# Mutations in a minibinder against a bacterial anti-sigma factor antagonist

The target is a bacterial anti-sigma factor antagonist.

Target sequence: MEIKKIDKKKFIIVKVSGRLDASTAPLYEEKCRSFIVEGHNKMIIDLNDLEYISSAGLRSILSIGKKIKSNNGKYLFCNLQPMVSDVFKISGFNAIFPVFNTLEDAIEEI

Starting binder sequence: SDIEEAKGKKERLEELKKEYSEENKKKFREMAEELLPFIKRKIKELKKIEGEESEEALEFYEGMDVFIETGIFYFEIKAAEAAAAQ

In silico complex, binder last:
Amino acid sequence: MEIKKIDKKKFIIVKVSGRLDASTAPLYEEKCRSFIVEGHNKMIIDLNDLEYISSAGLRSILSIGKKIKSNNGKYLFCNLQPMVSDVFKISGFNAIFPVFNTLEDAIEEI
Amino acid sequence: SDIEEAKGKKERLEELKKEYSEENKKKFREMAEELLPFIKRKIKELKKIEGEESEEALEFYEGMDVFIETGIFYFEIKAAEAAAAQ
């Protein structure tokens, strides 16, 4: 799993690639929490290259989402591959996190 | 089985999420408070066991935990939205 941050003036784009599972979820949490400590509370999570997510991965996303919400930030998702999109729907994530087809759509809403 | 019982309760929790109301929020919270200690205990027990069967059960209970916590968060968001709309 790789995480890349693209720093914009008023928000960041976080690109996550590979697999988000029990072995990699701690890294996702660590990185996103460090971004929050740096003052970034508006994030677009670009999942274009994320091929797999497990329950541990979903928990890591939920944990960060709760922290961003407590800071009155924004936590948007885009470019979900079909399997990841289905898992988001089954878990109920689409009802609590905005999900967009494209990065451009997410940028318009952040 | 314990998994079949949990699946039935998940279905009931899904029904409560179909429409926001203070009654459904309360019912969801009450069921969650009954279920979460059991689910967390099962997760702890299953983490001590190796094998393909225990891994499948662990993923099920981990998924239930995420689903319930997501539902609690959903109702918190909806309550805040309703208050802001007044």

Every structure and binding effect described here is computed rather than measured.

## Helix 3 and the surface around target S55

E59->P + E62->N + E69->I + I77->S is predicted to render the binder far less sticky toward the target. In the starting design, these helix 3 residues supply hydrogen bonds to target S55 (from E59), salt bridges to target R59 and K66 (from E62 and E69), and a nonpolar contact with target I96 (from I77). The mutant cannot be placed reliably on the target. Lost charge pairing and a proline in the helix are plausible causes, but their effects cannot be separated.

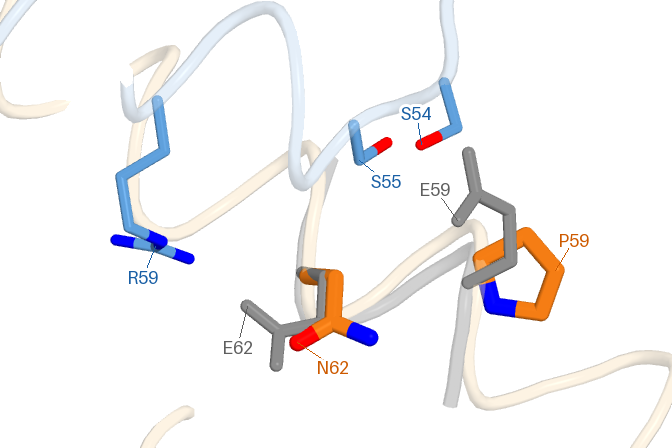
E62->N and E59->P laid onto the starting pose near target S54, S55 and R59, with old side chains gray, new ones orange and target residues blue. Dashes in these pictures mark polar contacts in a single prediction; only those that persist from model to model count as bonds in the text.

With G63->L, binding to the target rises sharply, per model. The helix 3 glycine only grazes target S55, whereas leucine rests against it. New hydrogen bonds also link binder K10 and T70 to the backbones of target I90 and S91, respectively, and the backbone of binder E62 to target R59. Leucine probably fills a gap and steadies the helix, which flexible glycine does poorly. This mutant becomes the incumbent, the design that subsequent mutants are built on and compared with.

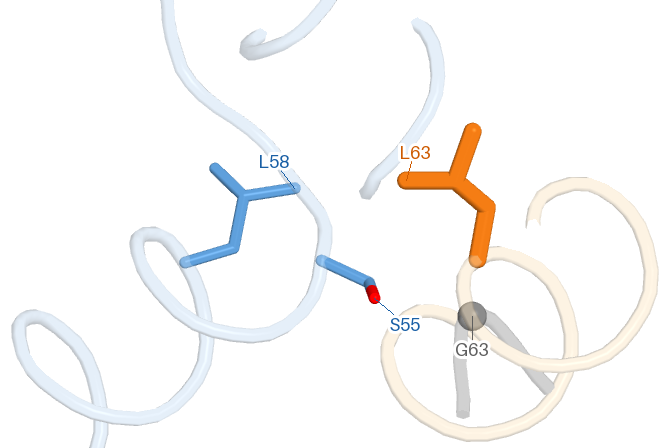
G63->L beside target S55 and L58.

## The face toward target R59, K66 and I96

The D65->K + E69->L + F73->Y + Y74->F form of the binder is expected to grip the target less tightly. Replacing the helix 3 acids removes their salt bridges to target R59 and K66. Binder Y73 keeps most of the old ring's contacts but loses target K69, while F74 still meets target A95 and I96. Poorer charge matching is a likely explanation, though no mutation is tested alone here. None is kept.

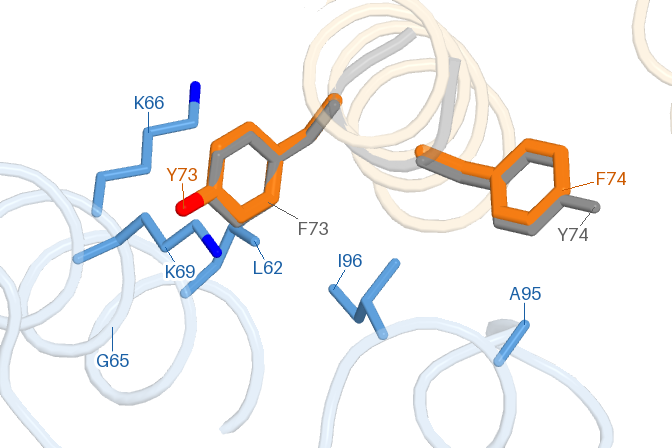
F73->Y and Y74->F among target L62, K66, K69, A95 and I96.

K10->M + E59->H + D65->Y + V66->E leaves the modelled binder much less sticky and is discarded. Binder positions 10, on helix 1, and 59 lose their hydrogen bonds to target I90 and S55. Binder E66 gains a salt bridge to target R59, but those from positions 62 and 65 disappear. The new acid also lies against nonpolar target L58, where burying a charge may be costly.

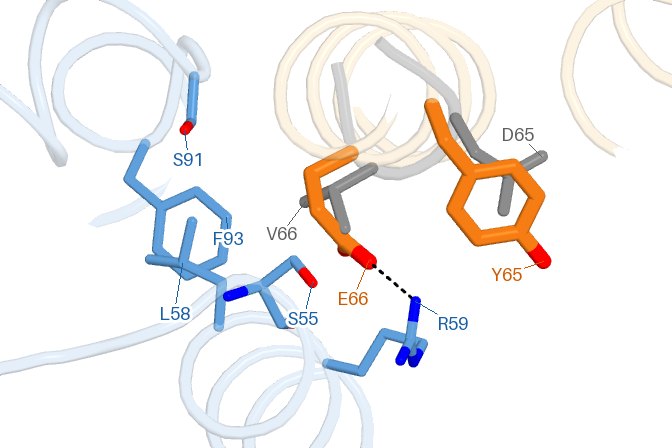
V66->E and D65->Y near target S55, L58, R59 and F93.

On trying F73->V, predicted binding drops, and the incumbent stays. The binder's phenylalanine spans target L62, K66, K69 and I96, while valine reaches only I96. Neighboring binder Y74 also loses its hold on target I96. A small branched side chain seems unable to cover this broad patch, where even the lysines offer nonpolar surface along their stems.

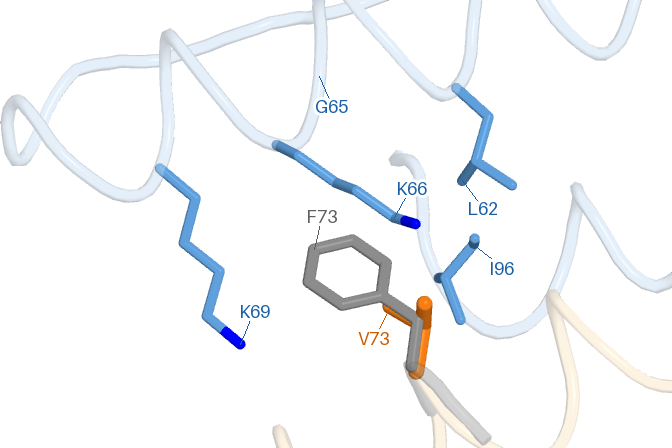
F73->V facing target L62, G65, K66, K69 and I96.

The D65->E form grips the target about as tightly in the prediction and is not adopted. The longer acid preserves the salt bridge to target R59. Binder E59 loses its hydrogen bonds to target S55, while binder E62 gains one there and gives up its backbone bond to target R59. These exchanges appear to balance.

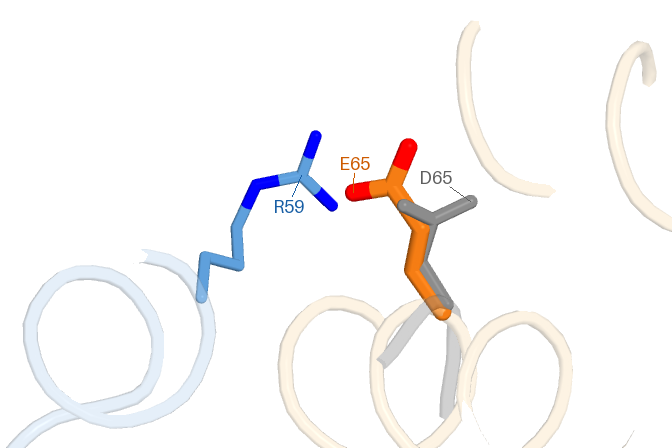
D65->E beside target R59.

## The target's S91 to F93 turn and its polar surroundings

T70->L renders the binder far less sticky in the calculation, so threonine stays. This helix 3 residue donates a hydrogen bond to the backbone of target S91 and nestles against target G92, F93 and I96. With leucine, no dependable bound arrangement emerges. Leucine has no hydroxyl and is bulkier, so it may both forfeit the bond and crowd a tight site.

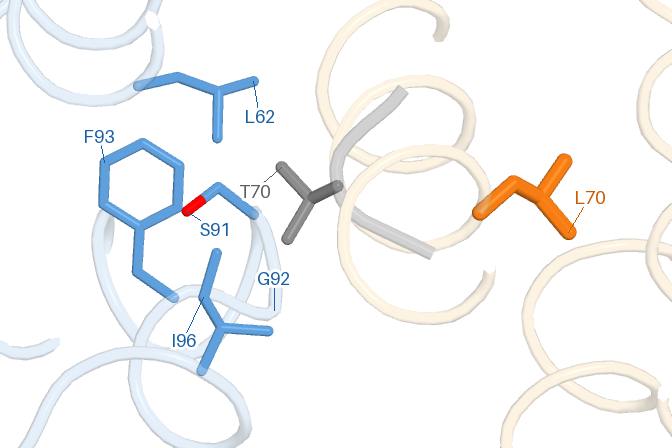
T70->L laid onto the incumbent's pose among target L62, S91, G92, F93 and I96.

With E62->S, binding falls steeply, per model, and the mutation is rejected. In the incumbent, E62 engages target R59 through a salt bridge and a hydrogen bond from its own backbone. The mutant's position on the target is uncertain. Serine is short and neutral, which suggests that an acid able to reach the arginine matters here.

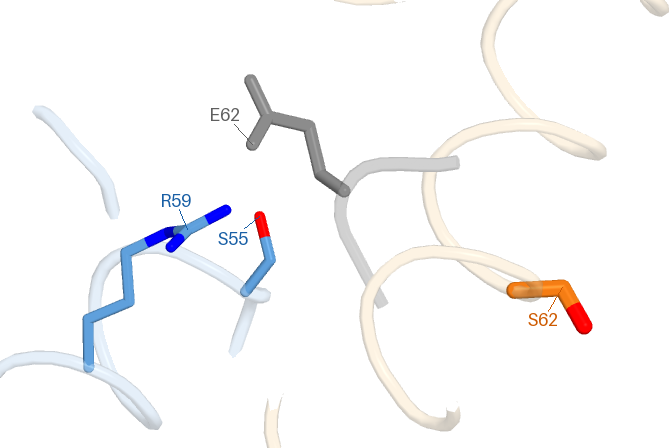
E62->S laid onto the incumbent's pose near target S55 and R59.

The D65->Y form is computed to hold the target about as tightly as the incumbent, which remains. Tyrosine gives up the salt bridge and only brushes target R59, but binder E69 now pairs with that arginine, possibly compensating. Hydrogen bonding to target S55 again passes from binder E59 to E62. The acid at binder position 65 thus looks dispensable, and D65->Y alone does not explain the large loss in the earlier mutant containing it.

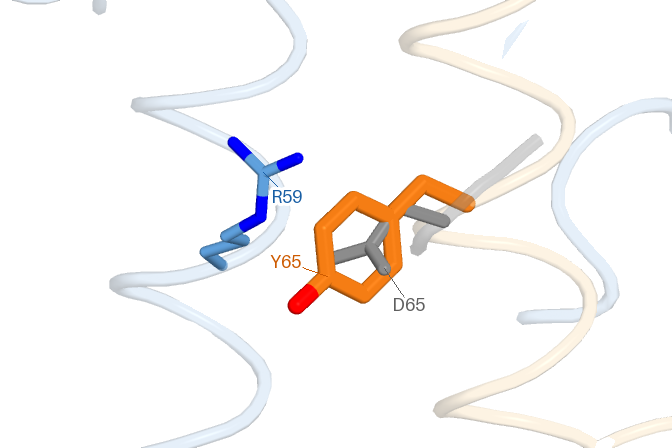
D65->Y beside target R59.

K10->R makes the binder neither more nor less sticky to any clear degree, as modelled. On helix 1, arginine keeps lysine's hydrogen bond to the backbone of target I90 and also leans against that residue, while binder V66 loses contact with target S55. Either long, basic donor seems adequate, and lysine is retained.

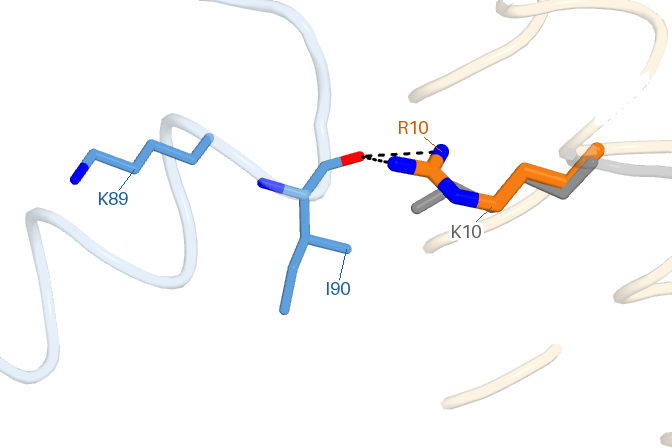
K10->R near target K89 and I90.

On trying E69->D, computed binding drops sharply. Binder E69 lies against target L62 and forms a salt bridge with target K66, whereas the aspartate mutant yields no trustworthy complex. The charge is unchanged and the side chain is just one methylene shorter, so reach is probably what is lost. Glutamate stays.

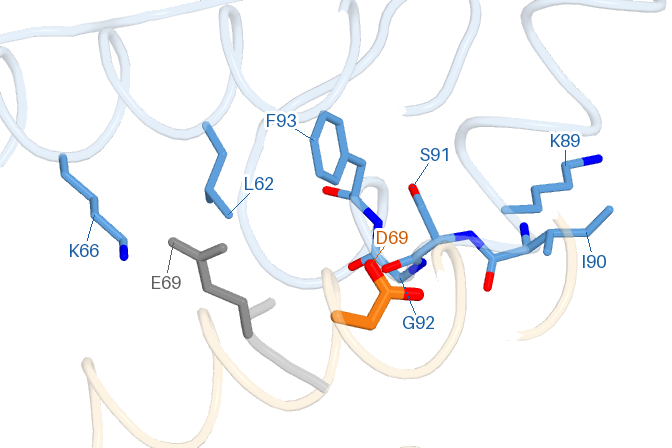
E69->D laid onto the incumbent's pose, with target L62, K66 and K89 through F93.

The E59->S form is predicted to grip the target far less tightly and is set aside. Binder E59 forms hydrogen bonds with the side chain and backbone of target S55, and the serine mutant has no well-defined placement. Those bonds are an incomplete explanation, because both single mutants at binder position 65 lose them at little cost. Serine's short length or weak preference for helices may matter more.

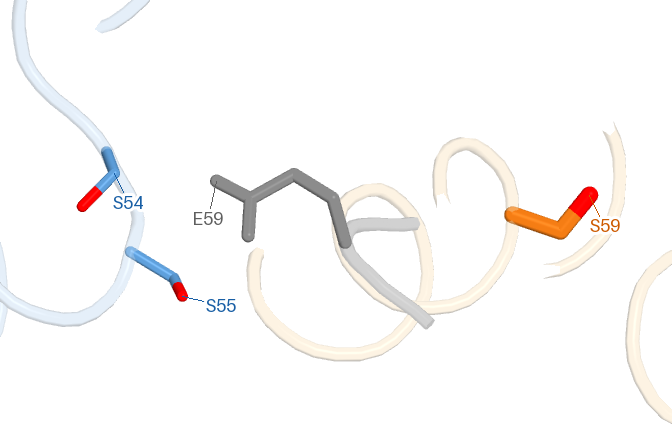
E59->S laid onto the incumbent's pose near target S54 and S55.

## Helices 1 and 2 alongside the helix 3 face

E14->M leaves the binder's predicted stickiness about the same and is not carried forward. Neither side chain at this helix 1 position makes lasting contact with the target. Elsewhere, binder T70 and F73 pick up target L62 and F97, respectively, and binder V66 loses target S55, with no evident net benefit.

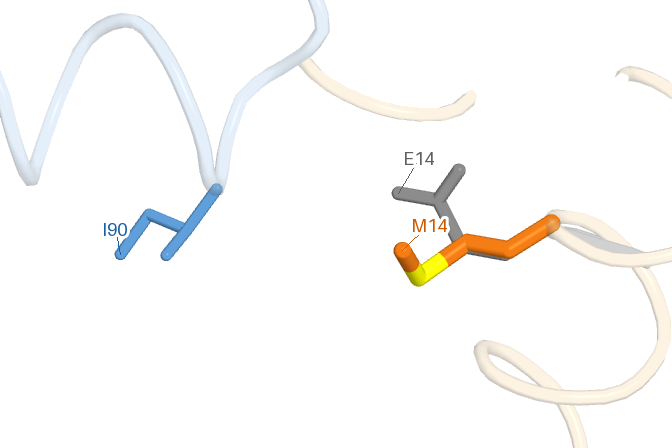
E14->M shown with target I90.

With E62->R + F67->Y + E69->T + F73->L, binding drops greatly, per model, and no reliable complex forms. The mutations remove the acids that pair with target R59 and K66, put a positive charge opposite that arginine, and replace the ring spanning target L62 to I96. Binder F67 only skims target I90 and S91 beforehand. The loss agrees with the single mutants at binder positions 62, 69 and 73, but cannot be apportioned. The incumbent stands.

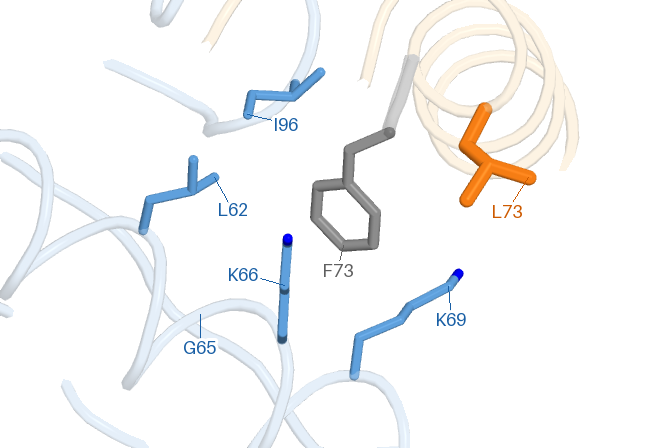
F73->L laid onto the incumbent's pose among target L62, G65, K66, K69 and I96.

The E59->Q form is expected to grip about as tightly, and the incumbent is unchanged. Glutamine makes no persistent target contact and binder L63 parts from target S55, although binder E62 gains a hydrogen bond to that serine. Neither the charge nor the hydrogen bonds of binder E59 therefore appear essential. Set against E59->S, this suggests a need for a long, helix-friendly side chain.

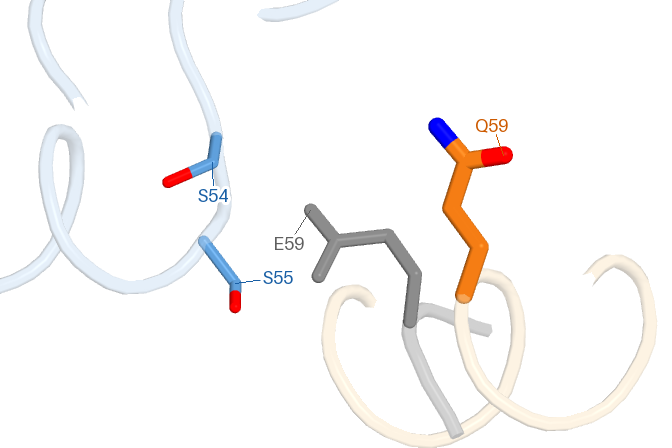
E59->Q near target S54 and S55.

K17->M + N24->R + E33->K + Y74->F renders the binder stickier toward the target in the prediction. On helix 1, position 17 trades a glancing contact with target G92 for one with target A95. Binder positions 24 and 33, on helix 2, have no stable target contact before or after. Binder F74 covers target A95 and I96 as tyrosine does. The contacts do not explain the gain, though a less polar rim near target A95 might contribute. All four mutations pass together into the new incumbent.

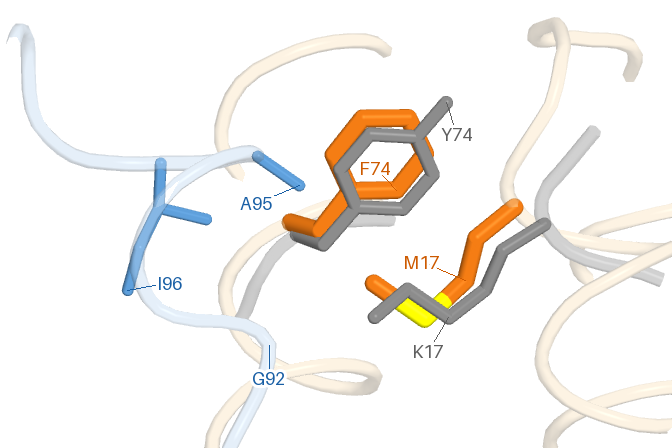
Y74->F and K17->M near target G92, A95 and I96.

On trying E59->K + E69->V + F73->P + I77->T, modelled binding falls far below that of the new incumbent, and the mutant cannot be positioned with confidence. The mutations remove the acid paired with target K66 and the broad ring at binder position 73, and shrink the side chain resting on target K69 and I96. They also reverse the charge near target S55, and proline probably distorts helix 3. Any of these could contribute, and none is kept.

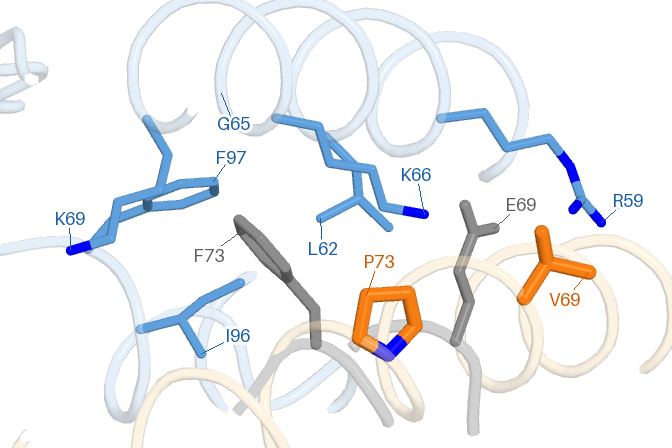
F73->P and E69->V laid onto the incumbent's pose near target R59, L62, K66, K69 and I96.

The E14->V form grips the target much less tightly in the calculation and is rejected. Neither residue holds a steady target contact, yet the binder shifts: F67 loses contact with target S91, and T70 loses its hydrogen bond to the same residue's backbone. Because methionine is tolerated here, loss of charge is an unlikely cause. Valine branches close to the backbone and may disturb helix 1 or its fit within the binder.

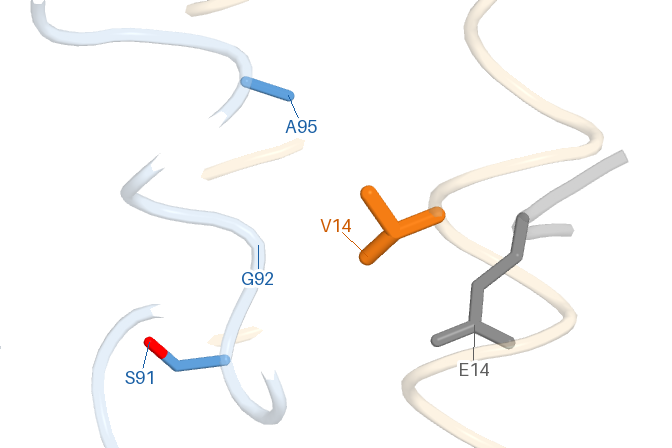
E14->V shown with target S91, G92 and A95.

## The whole interface

The best design carries K17->M + N24->R + E33->K + G63->L + Y74->F. It is predicted to bind far better than the starting design, with a confidently modelled interface.

Final binder sequence: SDIEEAKGKKERLEELMKEYSEERKKKFREMAKELLPFIKRKIKELKKIEGEESEEALEFYELMDVFIETGIFFFEIKAAEAAAAQ

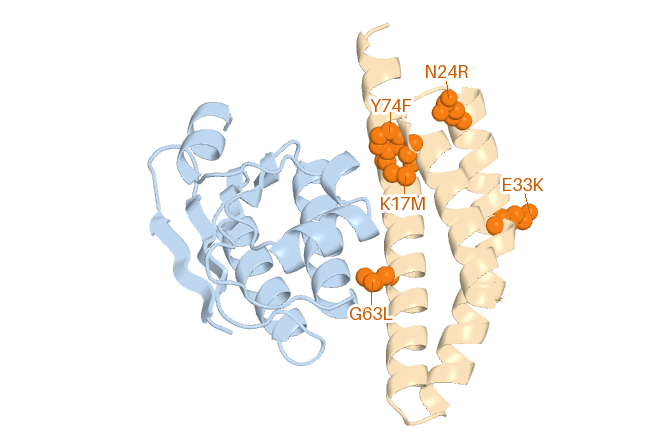
The final complex, with the target pale blue, the binder pale orange and side chains that differ from the start as orange spheres.

The predictions favor a helix that combines long acids with closely fitted nonpolar side chains. Binder E62 and E69 pair with target R59 and K66, and even aspartate is a poor substitute for E69. Binder L63 against target S55 gives the only gain traced to a single mutation. Binder position 70 favors a compact hydrogen-bond donor, threonine, for the backbone of target S91, and position 73 favors a broad aromatic ring across target L62, K66, K69 and I96.

Binder V66, F67, F74 and I77 complete the nonpolar face, although none is tested alone, and lysine or arginine at binder position 10 reaches the backbone of target I90. There is some freedom elsewhere in the binder: position 65 accepts glutamate or tyrosine, position 59 glutamine, and position 14 methionine.

The predictions disfavor shortening or removing the binder's acids at 62 and 69, leucine at 70, a small side chain at 73 and serine at 59. Prolines in helix 3 and a charge at binder position 66 are suspect, on evidence from combined mutations only. Valine at binder position 14 is also disfavored, a sign that residues without steady target contacts can still affect how the binder sits.